A tryptophan in a surface loop marks this site on the target, a flavodoxin-like domain-containing protein from an Acidobacteriota bacterium. The binder is an antibody Fv. All structures here are computer models, and the effects on binding are predicted from them rather than measured.

Target: MAAHILQVAYYDTLQEIRAKMLEAAGYQVTSVLGNDNAMGLNGAVIATADLVVVGFSTPHSVRAAMVHWFKAHYPKIPVVALQFYGWEKFAEADVATLSEDPTIWLAEIASILKS

Starting design: VH: EVKLEESGGGLVQPGGSMKLSCAASGFDISKYRMDWVRQSPEKGLEWVAEIRTLYGKLAIHYAESVKGRFTVSRDDSKSSVYLQMNSLRAEDTGIYYCSGDGLYYWGQGTLVTVSA VL: QVVLTQSPGIMSASPGEKVTITCSASSSKYDMYWFQQKPGTSPKLWIYSTSNLASGVPARFRGSGSGTSYSLTISRMEAEDAATYYCQQNGIGFITFGGGTKLEIK

Predicted complex (target, then binder):
């Protein structure tokens, strides 16, 4: 059974590239653009996700709000926040990791899903 | 410890050219956004250019005031960022800073003076 | 393209005074950042995402605001707080600074 990853993205080109990278790593991917669309997803679809990835191409406050919403409504699903800058903090995310190098954030995802 | 060190500044005549260098240590510049920012008494801080690699593609942007005249580049094997400045004008005079990871790390700056 | 207008341009404060520096933005779409710069040194990130203090910033500093109106507040001025403060916003393909506020100790 392939793990199911839900990604929240903020720019459609980055969403497509990231979805292809995750699929190539063996995951099933559900992708959504923006916080409103993520919150509007069918709860049954969200409940099947093994991990959430929050993309980086929007202001920090918007990304932090998305992490907060997932942790408040689906506290058992791990949330990985992709960092636009290496110093950005996401206190409620399970992991915050740099976005530039896919080998790094793919390894973080695999590590979380193994435990 | 992260250290950014600019060099290559000096005096140049209007219409001239100059290349600035930024040597980084303790910091893998291939994995972080790098910026050039300049400062003058008249204009304060002014962003000049950015360079980063995002998912294998180079992303470069310039301030409108320097577009077409300045070129930012990076040599990962030398851990260095460069700013080639052409067609220099008096208003390009200032201290030029190299900055890393979205304006978090800063060098000491190098002075560029464009004067007839 | 955004425009940031800082006020005042220069001000003085005595030790212990409350200080407020303002930044007006032409756009409400972006987070506000603040930088501190002392003479002869490089700028330092001071406040990020409107209200978060950067590492090592004293608790007497506070960032606030929303929409197009933002402020940096020092609850009690100290001599070491004398510096120039710049507000900053950024988006894809741009970074814009305010004109700066020079804060002097009296």
């Amino acid at each position: 059974m392939a793990a199911h990853i839900l990604q929240v993205a903020y720019y459609d080109t980055l969403q497509e590239i990231r979805a292809k990278m995750l699929e190539a790593a063996g995951y099933q991917v559900t992708s959504v653009l923006g916080n409103d669309n993520a919150m509007g997803l069918n709860g049954a679809v969200i409940a099947t996700a093994d991990l959430v990835v929050v993309g980086f191409s929007t202001p920090h406050s918007v990304r932090a709000a998305m992490v907060h919403w997932f942790k408040a409504h689906y506290p058992k699903i791990p949330v990985v926040a992709l960092q636009f800058y290496g110093w950005e903090k996401f206190a409620e995310a399970d992991v915050a990791t740099l976005s530039e190098d896919p080998t790094i954030w793919l390894a973080e995802i695999a590590s979380i899903l193994k435990s | 410890e992260v250290k950014l060190e600019e060099s290559g500044g000096g005096l140049v005549q209007p219409g001239g050219s100059m290349k600035l260098s930024c040597a980084a240590s303790g910091f893998d510049i291939s994995k972080y956004r790098m910026d050039w920012v300049r400062q003058s008494p008249e204009k304060g801080l002014e962003w000049v250019a950015e360079i980063r690699t995002l998912y294998g593609k180079l992303a470069i942007h310039y301030a409108e005031s320097v577009k077409g005249r300045f070129t930012v580049s990076r040599d990962d094997s030398k851990s260095s960022v460069y700013l080639q400045m052409n067609s220099l004008r008096a208003e390009d005079t200032g201290i030029y800073y190299c900055s890393g990871d979205g304006l978090y790390y800063w060098g000491q700056g190098t002075l560029v003076t464009v004067s007839a | 393209q955004v425009v940031l207008t800082q006020s005042p341009g220069i001000m003085s404060a005595s030790p212990g005074e409350k200080v407020t520096i303002t930044c007006s933005a032409s756009s409400s779409k972006y987070d506000m950042y603040w930088f501190q710069q002392k003479p002869g040194t490089s700028p330092k990130l001071w406040i990020y995402s409107t209200s978060n203090l950067a590492s090592g910033v004293p608790a007497r500093f506070r960032g606030s605001g929303s929409g197009t109106s933002y402020s940096l507040t020092i609850s009690r001025m100290e001599a070491e707080d004398a510096a120039t403060y710049y507000c900053q916003q950024n988006g894809i393909g741009f970074i814009t600074f305010g004109g700066g506020t020079k804060l002097e100790i009296k």

Numbering runs sequentially along each chain, not by an antibody scheme. At the start, target W87 touches heavy D101 and Y104 and light Y33, L45 and Y48, while heavy Y55 lies against the target's helices. Each mutant is built on the baseline, the best design so far.

The first mutant is heavy T53R+D101W+Y104W with light N90F. Heavy T53 grazes target E100, heavy D101 hydrogen-bonds to the backbone of target G86 and W87, heavy Y104 rests on target W87, and light N90 hydrogen-bonds to target Y85. This mutant is predicted to be a far weaker binder than the baseline. It cannot be placed reliably on the target, so contacts offer no explanation.

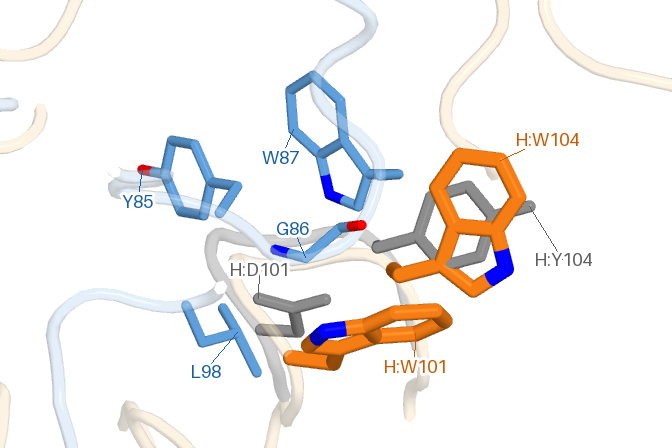
Heavy D101W+Y104W near target Y85, G86 and W87, with old side chains gray, new ones orange and target residues blue. The close-ups each come from a single predicted structure, whose polar contacts are dashed; some don't hold up in repeat predictions, and the text doesn't count them.

Heavy L54I+Y104W changes a CDR-H2 leucine lying against target F56 and E100, and the CDR-H3 tyrosine on target W87. Predicted binding improves over the baseline, and both mutations are kept. Heavy I54 still touches target F56 and makes a backbone hydrogen bond to target E100. Heavy W104 meets target W87, though heavy D101 loses a hydrogen bond to that residue's backbone. The broader ring may cover the tryptophan better, or the branched isoleucine may settle its loop.

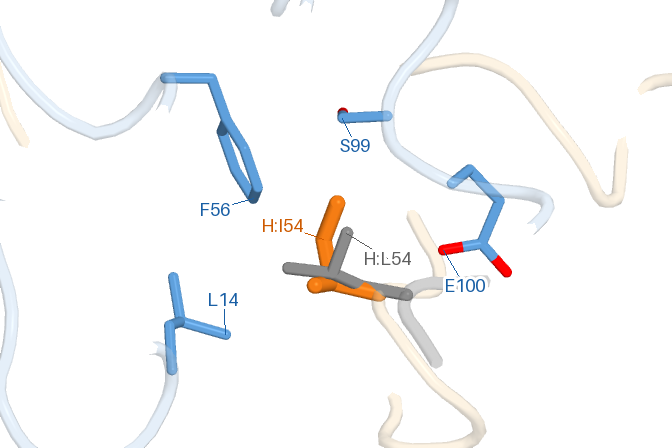
Heavy L54I beside target L14, F56 and E100.

Heavy K31E+I54E replaces the lysine salt-bridged to target D101 and the isoleucine on target F56. Against the baseline, the mutant loses heavily on predicted affinity. No dependable pose emerges, but repulsion is plausible, since both new carboxylates would lie near target E100 and D101.

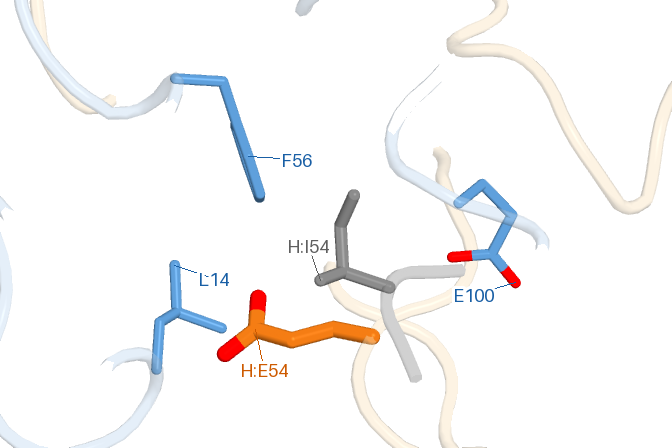
Heavy I54E, laid onto the earlier design's pose, with target L14, F56 and E100.

Heavy D101N+G102N alters neighbours in CDR-H3: the aspartate that holds the backbone of the target's tryptophan loop, and a glycine that skims target Y85 and W87. The computed consequence for complex formation is a large loss, with no trustworthy placement. An amide may be a poorer partner for that backbone than a carboxylate, or the glycine position may have no room for a side chain.

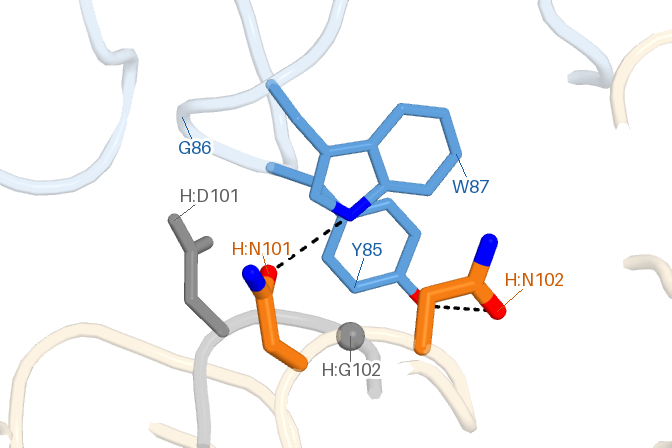
Heavy D101N+G102N at target Y85, G86 and W87.

Heavy G102D with light N90Y changes the same glycine and a CDR-L3 asparagine, both only just reaching target Y85 in this baseline. The mutant is expected to bind far more weakly than the baseline. Its pose is uncertain. Both replacements are bulkier, so crowding around target Y85 is one possibility.

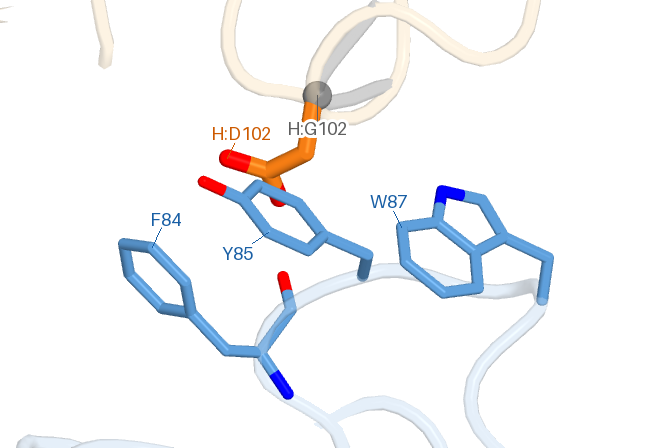
Heavy G102D, overlaid on the earlier design's pose, near target F84, Y85 and W87.

Next is heavy Y55E with light S49N. Heavy Y55 nestles among target L14, I17, M21, F56, P102 and W105 and hydrogen-bonds to target R18, while light S49 hydrogen-bonds to target H60. Modelled binding deteriorates versus the baseline. Heavy E55 forms a salt bridge with target R18 and backbone hydrogen bonds with target S99 and E100, but leaves target L14, I17, M21 and P102. Light N49 touches target H60 without the hydrogen bond. The new polar contacts probably cannot repay the lost hydrophobic burial.

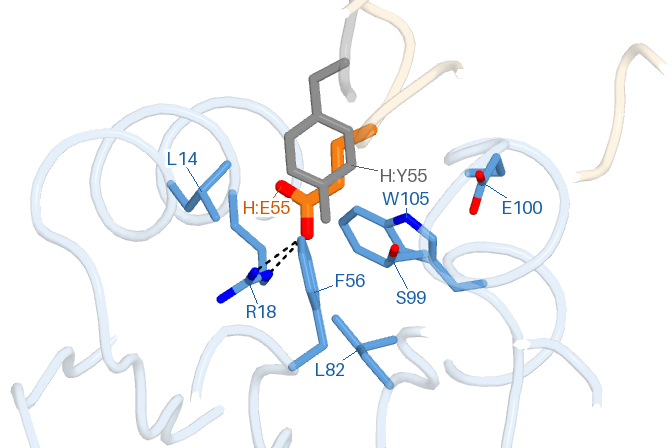
Heavy Y55E among target L14, R18, F56 and W105.

Heavy Y32I+R52Y+Y55F comes with light Y48W. Besides the tyrosine at the helices, this replaces heavy Y32 on target L98, heavy R52, which hydrogen-bonds to the backbone of target F84, and light Y48 on target W87. The mutant loses to the baseline on computed affinity. Heavy I32 and Y52 make no lasting contact, and heavy F55 retains only target L14, I17 and M21, having no hydroxyl for target R18. Light W48 spreads over target H60, W87, E88 and K89, and heavy R33 gains a salt bridge to target E100, apparently too little to compensate.

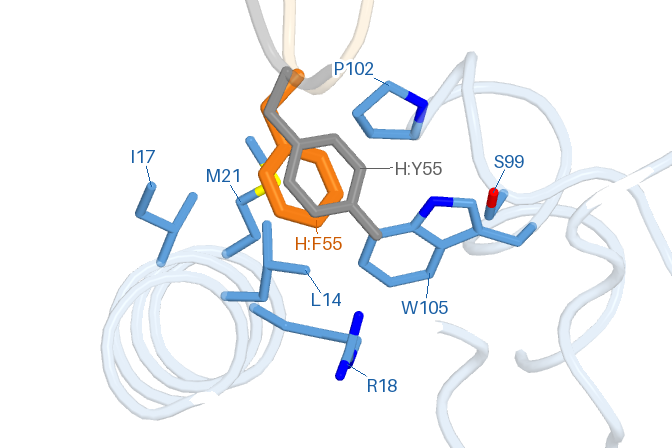
Heavy Y55F with target L14, I17, R18 and M21.

Heavy G56M+G102I replaces two glycines, the first without steady target contact and the second brushing target Y85 and W87. The predicted effect on complex formation is a large loss, and the model finds no convincing pose. Glycine permits tight turns and close approaches, which either loop may need.

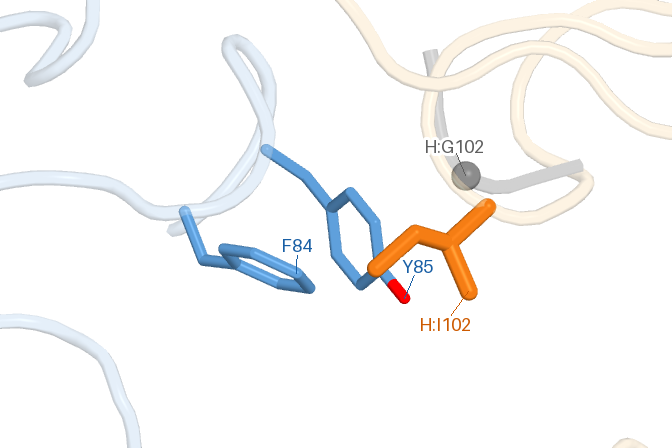
Heavy G102I, set onto the earlier design's pose, beside target F84 and Y85.

Light Y33L+S49L changes a CDR-L1 tyrosine on target W87 and the CDR-L2 serine hydrogen-bonded to target H60. This mutant is predicted to be a stronger binder than the baseline, and both leucines carry forward. Light L33 keeps the contact with target W87, and light L49 spans target H60 and W87. Elsewhere, light L45 leaves the tryptophan and heavy R33 engages target Y85. A closer nonpolar wall around target W87 may be worth more than the serine's hydrogen bond, although neither leucine is tested alone.

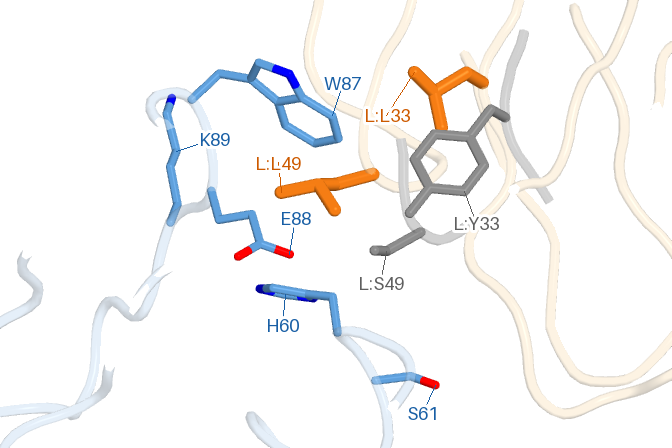
Light Y33L+S49L around target H60, W87 and K89.

Heavy R33K+R52M is combined with light K29E+N90G. Heavy R33 and light N90 both hydrogen-bond to target Y85, heavy R52 bonds to the backbone of target F84, and light K29 lies at the fringe of target P59 and S61. Computed binding improves, and all four mutations join the baseline. Heavy K33 lies against target F84 and Y85, and heavy M52 against target F84. Light E29 stays peripheral and light G90 has no steady contact. With hydrogen bonds lost, the contacts do not readily explain the gain. Slimmer side chains may simply fit the aromatic pair better.

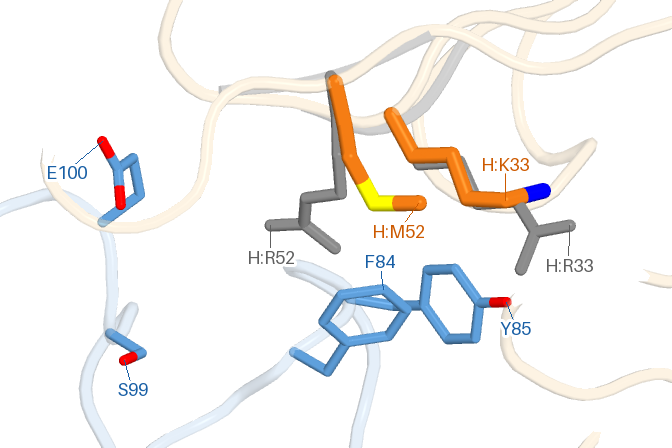
Heavy R33K+R52M next to target F84, Y85 and E100.

Heavy Y32M+W104F exchanges the rings resting on target L98 and W87, respectively. Against the baseline, the mutant loses on predicted affinity. Heavy M32 fails to hold target L98, as isoleucine did earlier, while heavy F104 still meets target W87. The missing contact or the smaller ring could each be responsible.

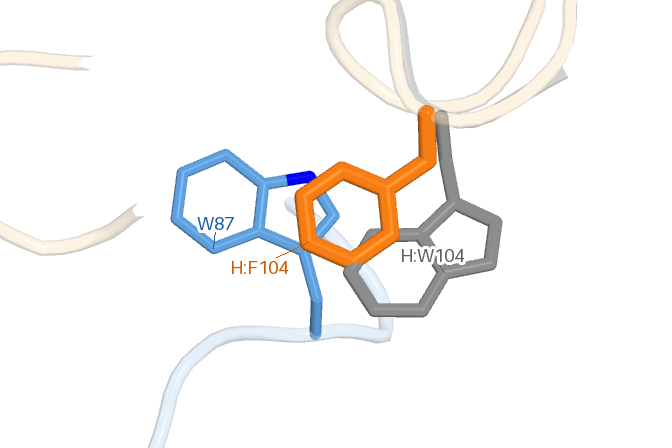
Heavy W104F against target W87.

Heavy D101N+G102S returns to the aspartate bonded to the backbone of target G86 and the glycine next to target Y85 and W87. The expected consequence for complex formation is a large loss, again with no reliable pose. Even a small serine does not rescue the pair, but both such mutants share heavy D101N, so lost charge and lost glycine cannot be told apart.

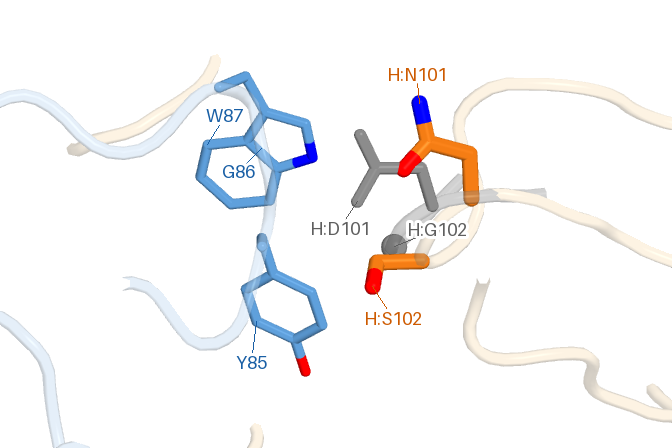
Heavy D101N+G102S alongside target Y85, G86 and W87.

Light Y48H+I92L alters a framework tyrosine, which now touches target W87 and K89 and hydrogen-bonds to the latter, and a CDR-L3 isoleucine on target F84. The mutant is modelled as a far weaker binder than the baseline. Light H48 keeps target W87 but loses target K89, and light L92 stays on target F84. The shorter reach of histidine is a likely cause, though the changed branching of leucine may contribute.

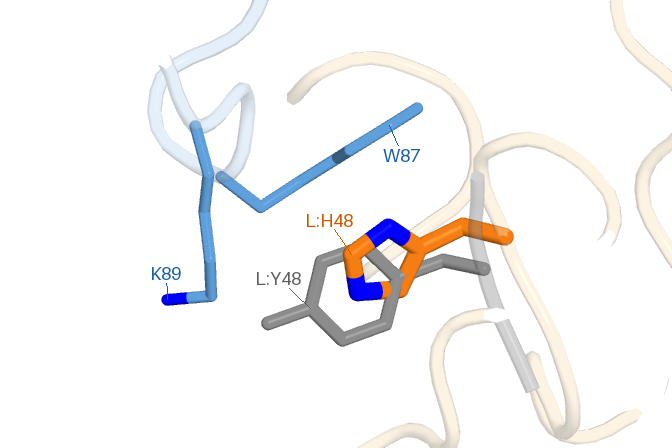
Light Y48H with target W87 and K89.

Heavy K31F+I54K+Y55N comes with light L49S. The old heavy residues supply the salt bridge to target D101 and the packing around target L14 and F56, and light L49 covers target H60, W87 and K89. Predicted binding deteriorates sharply versus the baseline. No credible complex forms in the model. Removing a charge pair while making three hydrophobic contacts polar probably costs too much at once.

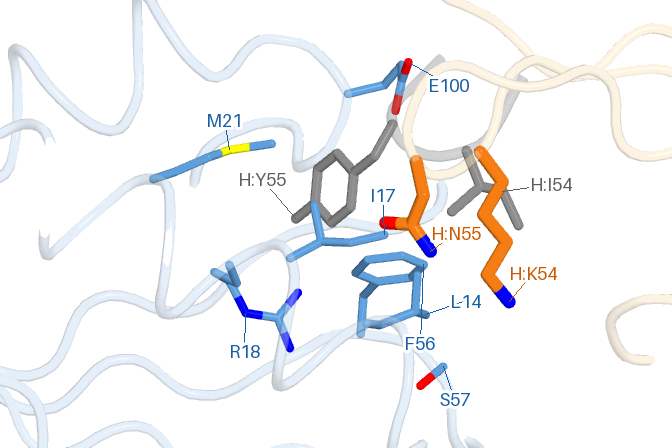
Heavy I54K+Y55N, laid onto the earlier design's pose, among target L14, I17, R18, M21 and F56.

Heavy Y55N+W104E replaces the tyrosine in the target's helical pocket and the tryptophan on target W87. Against the baseline, the mutant loses by a wide margin on computed affinity. Heavy N55 reaches only target I17 and M21, with no bond to target R18. Heavy E104 still touches target W87, but a carboxylate is presumably a poor substitute for an aromatic face.

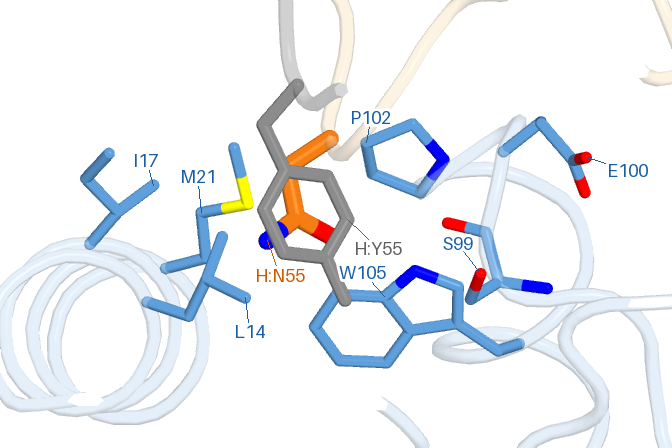
Heavy Y55N near target L14, I17, M21 and W105.

The best design overall carries heavy R33K+R52M+L54I+Y104W and light K29E+Y33L+S49L+N90G. It is predicted to bind far better than the start, and its interface is modelled with confidence.

Final design: VH: EVKLEESGGGLVQPGGSMKLSCAASGFDISKYKMDWVRQSPEKGLEWVAEIMTIYGKLAIHYAESVKGRFTVSRDDSKSSVYLQMNSLRAEDTGIYYCSGDGLWYWGQGTLVTVSA VL: QVVLTQSPGIMSASPGEKVTITCSASSSEYDMLWFQQKPGTSPKLWIYLTSNLASGVPARFRGSGSGTSYSLTISRMEAEDAATYYCQQGGIGFITFGGGTKLEIK

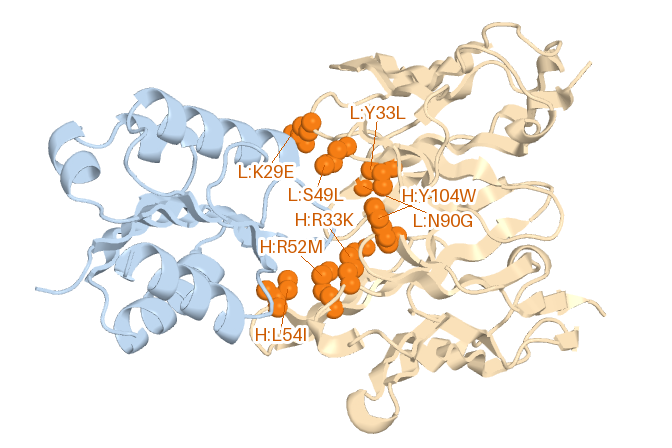
The whole final complex, with the target pale blue, the binder pale orange and side chains that differ from the start as orange spheres.

The predictions favor a binder that covers two hydrophobic areas. Around target W87, they favor tryptophan at heavy 104, leucines at light 33 and 49, and a tyrosine at light 48 that also reaches target K89. At the helices, they favor tyrosine at heavy 55, whose ring fills the pocket and whose hydroxyl can serve target R18, with isoleucine beside it at heavy 54. Between these areas, heavy K33 and M52 and light I92 lie against the target F84 and Y85 pair, while heavy D101, followed by G102, holds the target loop's backbone. At the edge, heavy K31 pairs with target D101 and heavy Y32 covers target L98.

The predictions disfavor acidic residues facing target E100 and D101, small or charged replacements for the interface aromatics, and changes to heavy D101 or G102. Added hydrogen bonds and salt bridges do not appear to make up for lost nonpolar packing. Every mutant carries several mutations, so these preferences for single positions remain inferences.